# Designing an antibody Fv against a DUF732 domain-containing protein

The target is a DUF732 domain-containing protein from an unclassified Nyceiraevirus.

Target sequence, possibly a single domain: MTACSSESEPVATTTVTESAAPSTWSSAAQDQTFLAQVELIDEFSSTSRASKIDMGRNVCVGYEQGKQMGVLQILIEEYNADAAASFMHAATSVYCPEHLR

Starting Fv, numbered sequentially along each chain: VH: QVQLVQSGAEVKKPGSSVKVSCKASGGTFSNDKISWVRQAPGQGLEWMGSIYRAKGTINYAQKFQGRVTITADESTSTAYMELSSLRSEDTAVYYCARKEFKRFNHWGQGTLVTVSS VL: DIQMTQSPSSVSASVGDRVTITCRASQGIDEYLNWYQQKPGKAPKLLIYAADFLQSGVPSRFSGSGSGTDFTLTISSLQPEDFATYYCQQGKTGNTFGQGTKVEIK

Co-folded model of the target and the binder:
């Protein structure tokens, strides 16, 4: 069950290889940016930084596998709908903005 | 960040009860989302129950329903598991563990409870 | 309760071998399946969660797969420190552990 992966409507300039797999610099910067956003969500204050990063990156793995709703449900069950939505948005915007609406 | 420190070993007589504590450090509600898992000598892991106060739920494994009580004391950041009507087969190491994102990613050191006459 | 059955109960393997452990649920649990490693006298350590997500700090030689009822933990190249007992655990309804698989090196 993959996310609907219809090609986005390309506007000429963005079909360049998105494969620019981030260097080590890119990954560390992403993690710091993500943590800064999640640290604004009080419900996650007792969750370790490593667990936040792991789950944040797994949001995007979930999208790639069509499991994003399962990830969201885990977050809703553990926290609440508002916190879950904020976490999903932070993770998506930092790690996989192509899935952001 | 979260540390779970359990009470010390206990020796109990059959028919009595035991109450194991699990003190959590590391911030607000650190004693929430606690589960209790036991392991008899040479045996596997056995989930007993969980408390998730933020969701207003306490869940017990069917095997322990009626004998186990899980509670938490916010003022001391401590969770408790009480097992009543002890039998020799309840001899085990009892672990507390915190569940985040549907996985047990933090564990206490374990508490040996020995039930013997 | 959901029953979890692991296979095999034990395995003897040499360093460098590929080791595969399976876990079957008595009913569907989607991807809510975790794997733990436990060494004698220690609390369990999380390796894999949600069937195939590697826990931070766990070596990449560990991997998980499966969904629904059938799940697999794979150690691609067994190391001396992998001598342990491995447990699966479902987290969809309640929390049920498999009976464990002891991995012996030699």
């Amino acid at each position: 069950m993959t996310a609907c992966s219809s090609e986005s409507e390309p506007v000429a300039t963005t079909t360049v290889t998105e494969s620019a797999a981030p260097s080590t610099w890119s990954s560390a910067a992403q993690d710091q940016t993500f943590l800064a956003q999640v640290e604004l969500i009080d419900e996650f204050s007792s969750t370790s930084r490593a667990s936040k990063i792991d789950m944040g990156r797994n949001v995007c793995v979930g999208y790639e596998q069509g499991k994003q709703m399962g990830v969201l449900q885990i977050l809703i069950e553990e926290y609440n709908a508002d916190a879950a939505a904020s976490f999903m948005h932070a993770a998506t915007s930092v790690y996989c903005p192509e899935h952001l609406r | 960040q979260v540390q779970l420190v359990q009470s010390g070993a206990e020796v109990k007589k059959p028919g009595s009860s035991v109450k194991v504590s699990c003190k959590a450090s590391g911030g607000t509600f650190s004693n929430d989302k606690i589960s209790w898992v036991r392991q008899a000598p040479g045996q596997g892991l056995e989930w007993m129950g969980s408390i998730y106060r933020a969701k207003g739920t306490i869940n017990y494994a069917q095997k322990f329903q009626g004998r186990v009580t899980i509670t938490a004391d916010e003022s001391t950041s401590t969770a408790y598991m009480e097992l009543s009507s002890l039998r020799s087969e309840d001899t085990a190491v009892y672990y507390c563990a915190r569940k985040e994102f549907k996985r047990f990613n933090h564990w206490g050191q374990g508490t040996l409870v020995t039930v013997s006459s | 309760d959901i029953q979890m059955t692991q296979s095999p109960s034990s395995v003897s393997a040499s360093v460098g071998d590929r080791v595969t452990i399976t876990c079957r649920a008595s009913q569907g649990i989607d991807e809510y399946l975790n794997w733990y490693q436990q060494k004698p006298g220690k609390a369990p350590k999380l390796l894999i969660y949600a069937a195939d997500f590697l826990q931070s700090g766990v070596p990449s030689r560990f991997s998980g797969s499966g969904s629904g009822t059938d799940f697999t933990l794979t150690i691609s190249s067994l190391q001396p420190e992998d001598f342990a007992t491995y447990y699966c655990q479902q987290g969809k309804t309640g929390n049920t552990f498999g009976q464990g698989t002891k991995v012996e090196i030699k």

All the structures and binding outcomes here are a model's predictions, and none was measured in an experiment.

## 1. What do VH F101->H + VL Y32->G do together?

VH F101, in CDR-H3, rests against the target's T47, S51, M55, L75 and Y79, and its backbone hydrogen-bonds to E78. VL Y32, in CDR-L1, lies against target I74.

Result: Predicted binding is essentially unchanged, so the starting design remains the parent, the best design so far. The pose shifts. H101 keeps touching M55 and hydrogen-bonds to E78 and Y79, while G32 has no stable contact. VL F53 picks up I74, and VH K33 loses its salt bridge to E78. Gains and losses may cancel, but the two mutations cannot be judged separately.

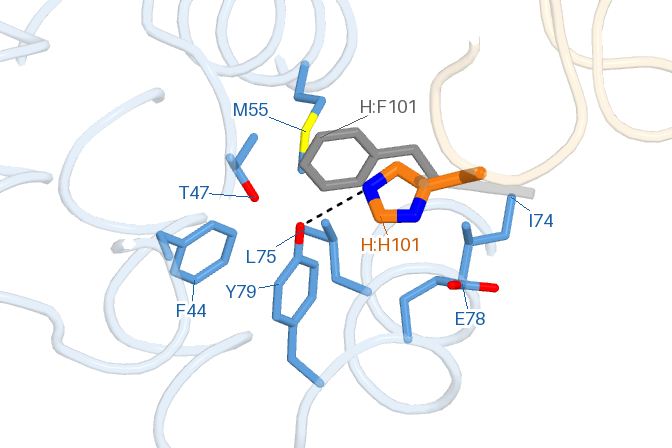
VH F101->H near target M55, E78 and Y79, with the old side chain in gray, the new in orange and target residues in blue. These views use one predicted model apiece and draw its polar contacts as dashes; only those that persist from model to model count as bonds in the text.

## 2. How does the Fv respond to VH N105->R + VL Y49->D?

VH N105, in CDR-H3, hydrogen-bonds to target S51. VL Y49, a framework residue, leans on target N58 and hydrogen-bonds to it.

Result: This variant is a far poorer predicted binder, and the model cannot place it reliably. Arginine may be too long for the space by S51, and aspartate trades an aromatic ring for a negative charge near the target's D54. Either could be responsible.

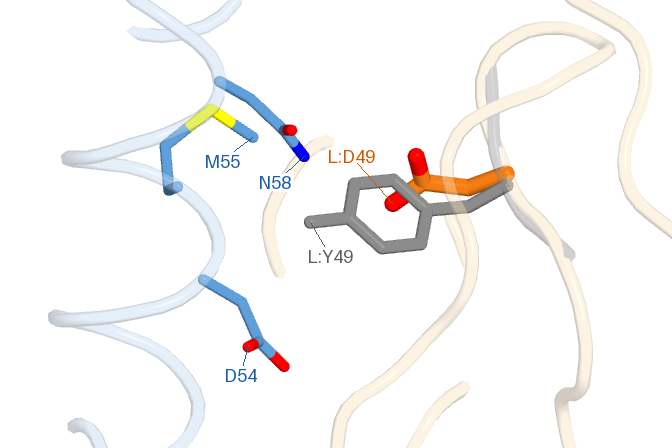
VL Y49->D beside target D54, M55 and N58, with variant and parent superimposed.

## 3. What happens with VH K55->L?

VH K55, in CDR-H2, donates hydrogen bonds to the backbone of target E77 and Y79.

Result: Predicted binding is sharply reduced, and no trustworthy pose emerges. Leucine's side chain cannot hydrogen-bond, and the mutation also removes a positive charge beside the target's acidic E77 and E78. Both losses plausibly matter.

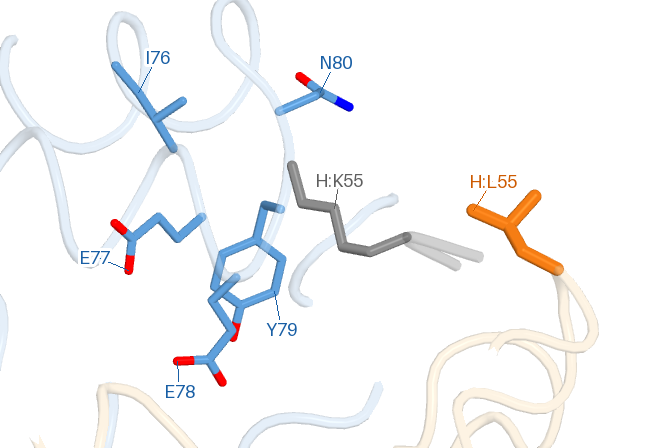
VH K55->L beside target E77, E78 and Y79, with variant and parent superimposed.

## 4. What about VL Y32->L?

This time VL Y32, the tyrosine against target I74, changes alone.

Result: The variant is a better predicted binder and becomes the parent. L32 still contacts I74, and VH K33 gains a hydrogen bond to target Y79. A compact hydrocarbon side chain may fit the isoleucine more comfortably than a broad ring, letting the rest of the Fv settle.

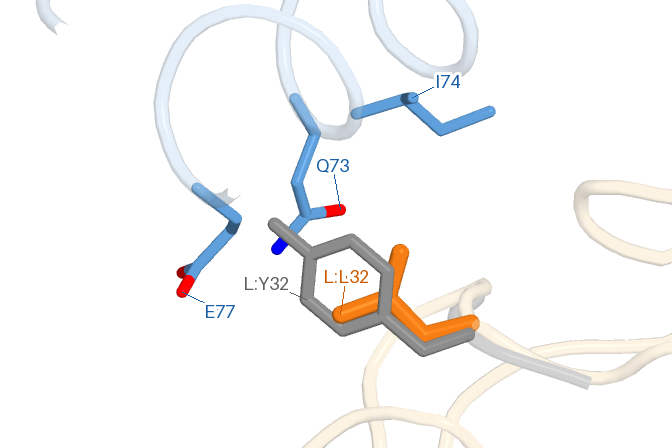
VL Y32->L near target Q73, I74 and E77, with variant and parent superimposed.

## 5. How does VH N105->D + VL D52->E fare?

VH N105 hydrogen-bonds to target S51, while VL D52, in CDR-L2, forms a salt bridge with target K67.

Result: The pair is computed to be unfavorable and is dropped. Both interactions survive, but neighbors are disturbed. VH E100 exchanges its hydrogen bonds to target S48 for one to T47 and comes close to the like-charged E78, and VH Y52 loses its bond to the E78 backbone. The added charge at VH 105 might displace E100, though neither mutation is tested alone.

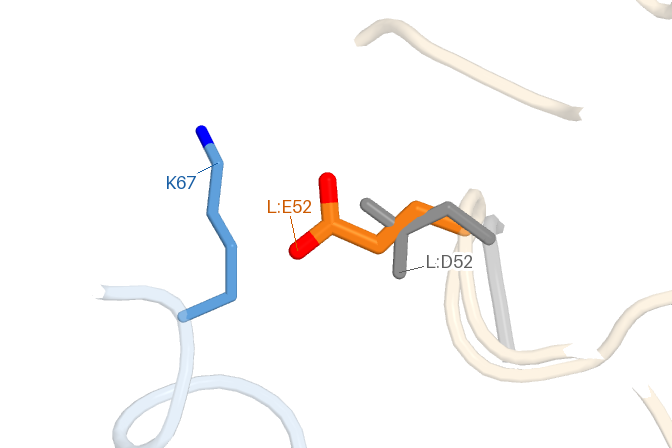
VL D52->E next to target K67.

## 6. What is the effect of VH E100->T?

VH E100, in CDR-H3, touches target T47 and S51. It hydrogen-bonds to S51 and to both the side chain and backbone of S48.

Result: Predicted binding is reduced, and the parent stays. The Fv adopts a different pose, in which T100 merely rests on S51. Threonine is probably too short to replace a carboxylate that accepts hydrogen bonds where the target's loop meets a helix.

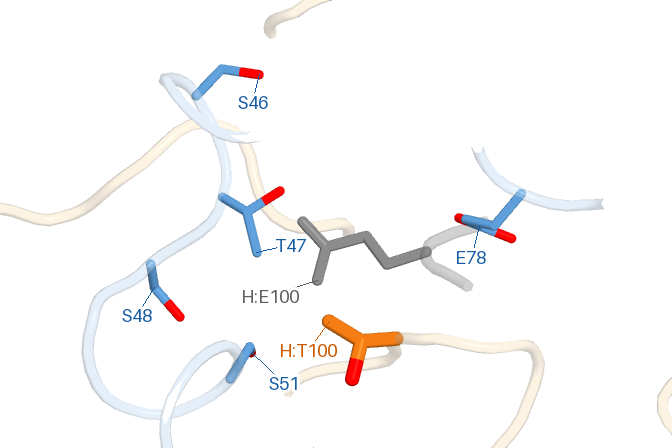
VH E100->T near target T47, S48 and S51.

## 7. Where does VL Y49->R lead?

In the current parent, VL Y49 hydrogen-bonds to target D54 and N58 and lies against M55.

Result: The mutation is computed to be strongly unfavorable, with no dependable pose. Arginine could in principle pair with D54, but this site seems to need tyrosine's combination of a ring for the methionine and a hydroxyl for its polar neighbors. That would also fit variant 2.

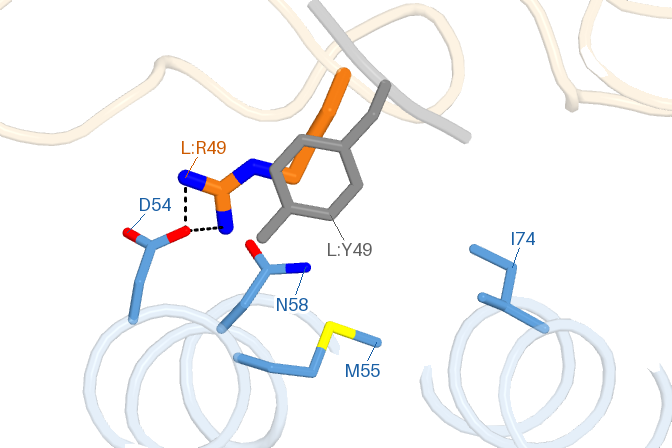
VL Y49->R among target D54, M55, N58 and I74.

## 8. Does VL Q55->M make a difference?

VL Q55, in CDR-L2, only grazes target D54.

Result: Predicted binding holds steady, so glutamine stays. M55 of VL does settle against D54, but a nonpolar side chain probably gains little from a charged partner.

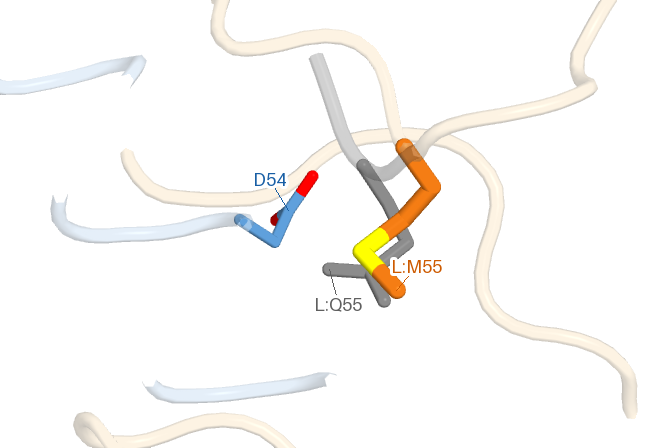
VL Q55->M next to target D54.

## 9. What comes of VH E100->Y?

The glutamate that touches target T47 and hydrogen-bonds to S48 and S51 now becomes aromatic.

Result: This is a much poorer predicted binder. Y100 touches T47 and S51 and hydrogen-bonds to Y79, but the pose moves and glutamate's bonds are gone. VH K33 also loses its links to target E78 and Y79, and VH Y52 its bond to E78. Like threonine, tyrosine appears unable to stand in for the carboxylate, and its bulk may add to the cost.

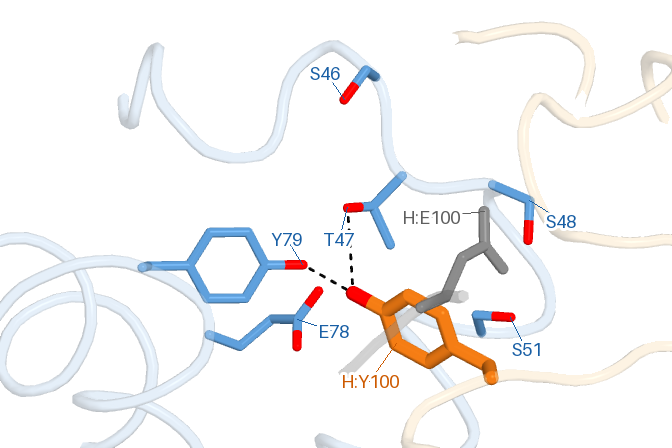
VH E100->Y near target T47, S48, S51 and Y79.

## 10. How does VL D30->G + VL E31->Y turn out?

Both acids belong to CDR-L1. VL D30 brushes target Q73, and VL E31 has no lasting contact.

Result: Predicted binding is greatly improved, making this the new parent. Y31 lies over target M69 and G70, and its backbone hydrogen-bonds to Q73. G30 still only brushes Q73, but VL I29 gains a backbone hydrogen bond to it, VL L32 now touches it, and VH F101 reaches I74.

Glycine in a helix, like G70, leaves a flat patch that a ring can cover. Removing two negative charges may also help against an acidic target, and G30 may let the loop bend closer. The credit belongs to the pair.

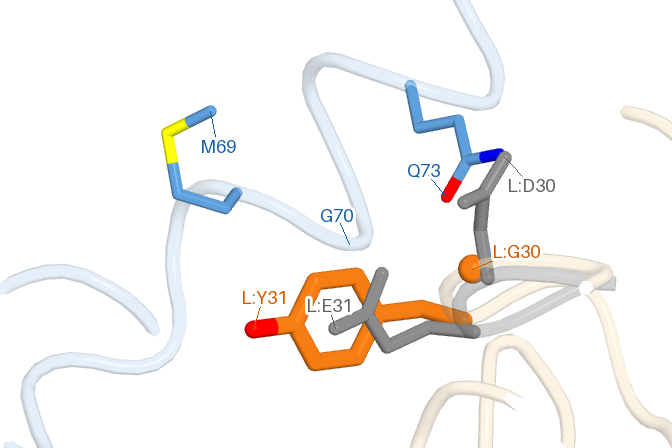
VL D30->G + VL E31->Y beside target M69, G70 and Q73.

## 11. What follows from VL A50->D + VL F53->N?

In CDR-L2, VL A50 sits against target G70 and I74. VL F53 spans target N58, V61, G62, K67 and V71.

Result: Predicted binding is heavily reduced, and the model finds no convincing pose. Both mutations put polar groups against a largely nonpolar surface, where they would probably shed water without finding good partners. Their individual costs are unknown.

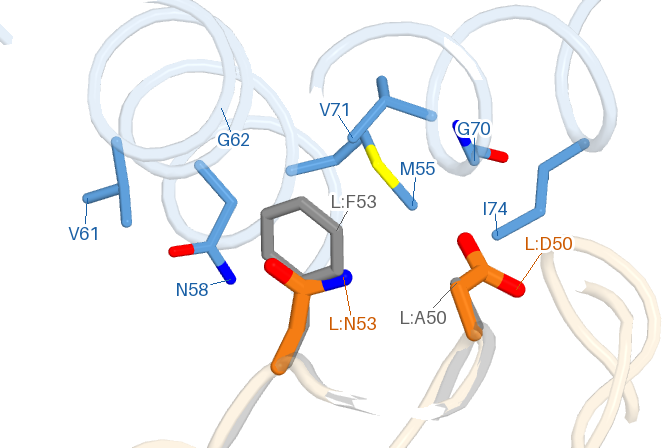
VL A50->D + VL F53->N near target N58, V61, G70, V71 and I74, with variant and parent superimposed.

## 12. Does VL K92->R change anything?

VL K92, in CDR-L3, makes a salt bridge with target E77.

Result: The variant is about as good a predicted binder as the parent, which is kept. Arginine forms the same salt bridge, suggesting that either positive side chain will serve.

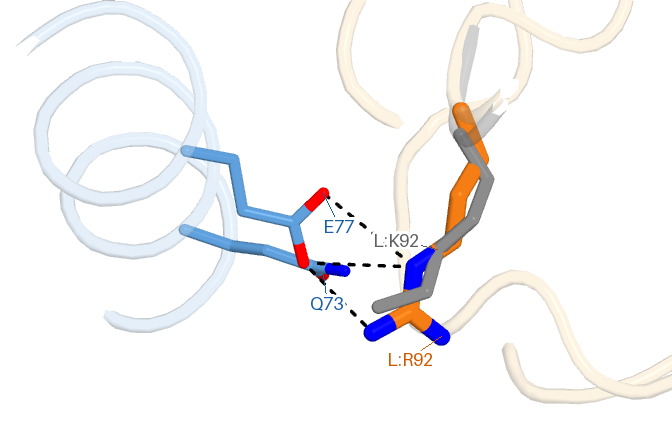
VL K92->R near target Q73 and E77.

## 13. What does VH D32->M do?

VH D32, in CDR-H1, makes no consistent contact with the target.

Result: The mutation is computed to be favorable and is carried forward. M32 has no stable contact either, but its surroundings rearrange. VH N31 meets target S45, VH Y52 replaces VH F29 against S46, and VH K33 loses a hydrogen bond to T47. VH K55 trades a bond to the E78 backbone for a salt bridge with D42. The benefit seems indirect, perhaps from a reshaped loop or one less negative charge.

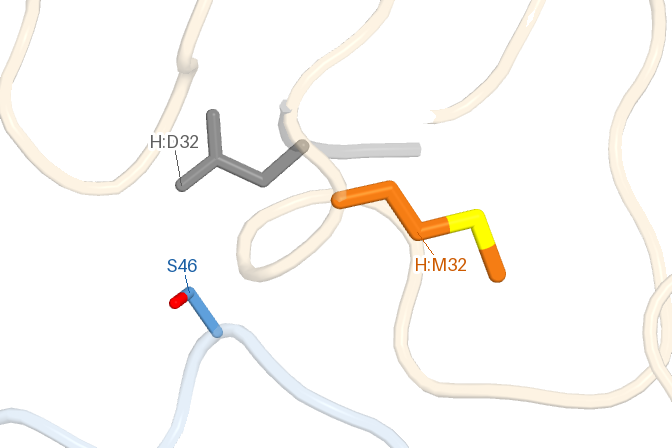
VH D32->M near target S46.

## 14. And VH K33->R?

VH K33, also in CDR-H1, forms a salt bridge with target E78.

Result: Arginine makes a poorer predicted binder, so lysine stays. R33 keeps the salt bridge, rests against E78 and adds a hydrogen bond to S46, while VH K55 loses its bridge to D42. These contacts do not clearly explain the decline, though the larger side chain may fit less well.

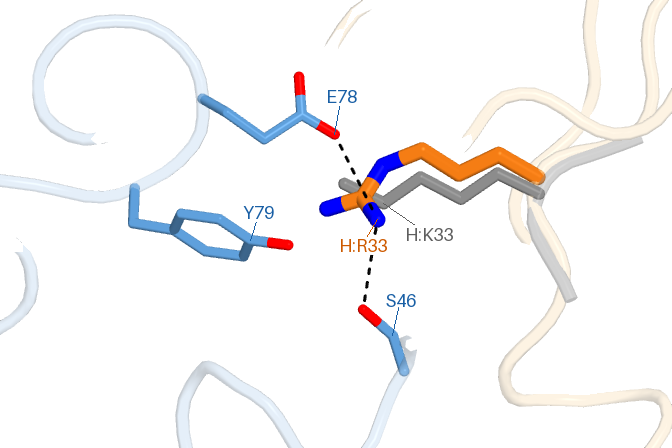
VH K33->R among target S46, E78 and Y79.

## 15. How does VL L54->M compare?

VL L54, in CDR-L2, makes only glancing contact with target N58.

Result: The swap is computed to be neutral and is not kept. Methionine is just as peripheral, so exchanging one nonpolar side chain for another probably changes little that the target meets.

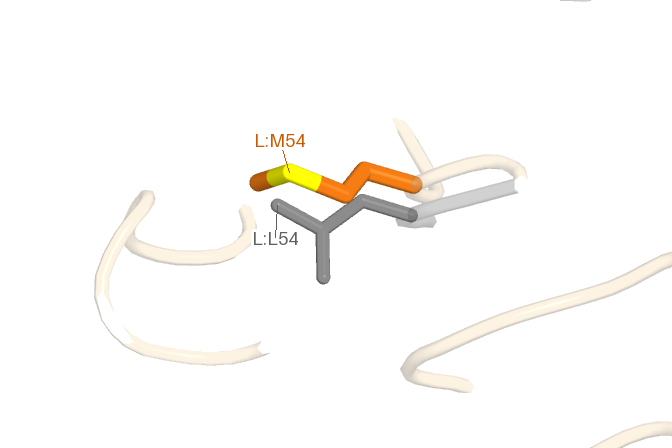
Close-up of VL L54->M, with no target residue near enough to draw.

## 16. What does VH K102->R bring?

VH K102, in CDR-H3, lies along target I74, E77 and E78.

Result: Predicted binding is much the same, and the parent stands. R102 forms salt bridges with both glutamates and hydrogen-bonds to the E77 backbone. However, it no longer rests on I74, and the bridge from VH K55 to target D42 disappears. The changes may offset one another.

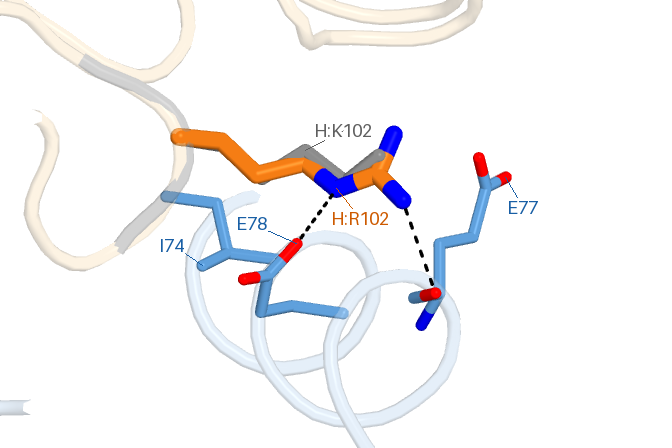
VH K102->R beside target I74, E77 and E78.

## 17. Does VL S56->K matter?

VL S56, in CDR-L2, sits at the fringe of the interface, just reaching target D54.

Result: Predicted binding is effectively unchanged, so serine remains. K56 gains a salt bridge with D54, while VH K55 again loses its own with D42. Charge pairs at an exposed edge often add little, because water competes for both partners.

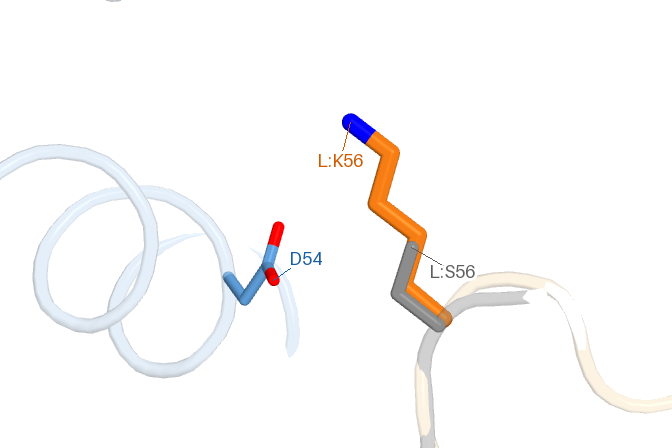
VL S56->K next to target D54.

## 18. What do VH K102->R + VL F53->V do together?

VH K102 lies along target I74, E77 and E78, while VL F53 covers target N58, G62, K67 and V71.

Result: The combination is computed to be highly unfavorable and yields no reliable pose. VH K102->R alone is neutral on this parent, which points to VL F53->V. Valine is nonpolar but probably too small to cover the patch. Variant 11, which also removes this ring, fits that reading.

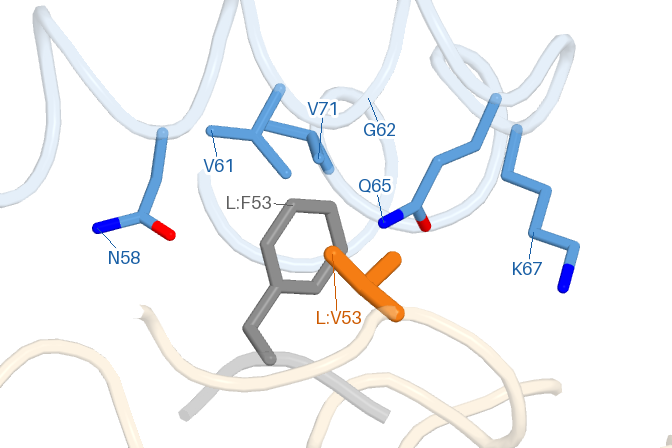
VL F53->V near target N58, G62, K67 and V71.

## What this target wants from a binder

The best design is variant 13, which carries VH D32->M + VL D30->G + VL E31->Y + VL Y32->L. It is a far better predicted binder than the starting Fv, and its interface is modelled with confidence.

Final sequence: VH: QVQLVQSGAEVKKPGSSVKVSCKASGGTFSNMKISWVRQAPGQGLEWMGSIYRAKGTINYAQKFQGRVTITADESTSTAYMELSSLRSEDTAVYYCARKEFKRFNHWGQGTLVTVSS VL: DIQMTQSPSSVSASVGDRVTITCRASQGIGYLLNWYQQKPGKAPKLLIYAADFLQSGVPSRFSGSGSGTDFTLTISSLQPEDFATYYCQQGKTGNTFGQGTKVEIK

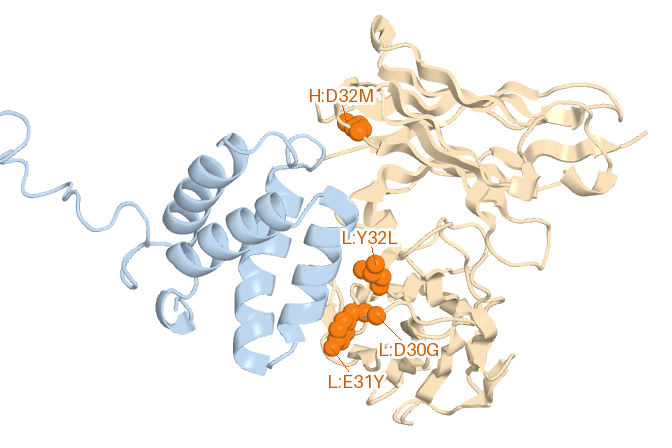
The final complex, with the target in pale blue, the Fv in pale orange and side chains that differ from the start as orange spheres.

Along the target's helices, the predictions favor well-fitted aromatic and nonpolar side chains. VL Y49 covers M55 and I74 while hydrogen-bonding to D54 and N58, and VL F53 covers the patch around G62 and V71. Small VL A50 and aliphatic VL L32 meet I74. VL Y31, introduced with VL G30, lies over M69 and G70. VH F101 nestles among F44, M55, I74, L75, Y79 and F87, although histidine is tolerated there in one early double mutant.

Among polar contacts, the predictions favor glutamate at VH 100 for the target's S48 and S51, with VH N105 also bonding to S51 and VL D52 pairing with K67. The acidic E77 and E78 suit positive partners: lysine at VH 33, and lysine or arginine at VH 102 and VL 92. Lysine is preferred over leucine at VH 55, although its salt bridge to D42 appears dispensable.

The predictions argue against removing the rings at VL 49 or VL 53, replacing VH E100, or putting polar groups on the nonpolar patch. Extra contacts at the rim bring no clear gain. Acidic residues with little to do in CDR-L1 and CDR-H1 look better replaced, while those with a suitable partner are worth keeping.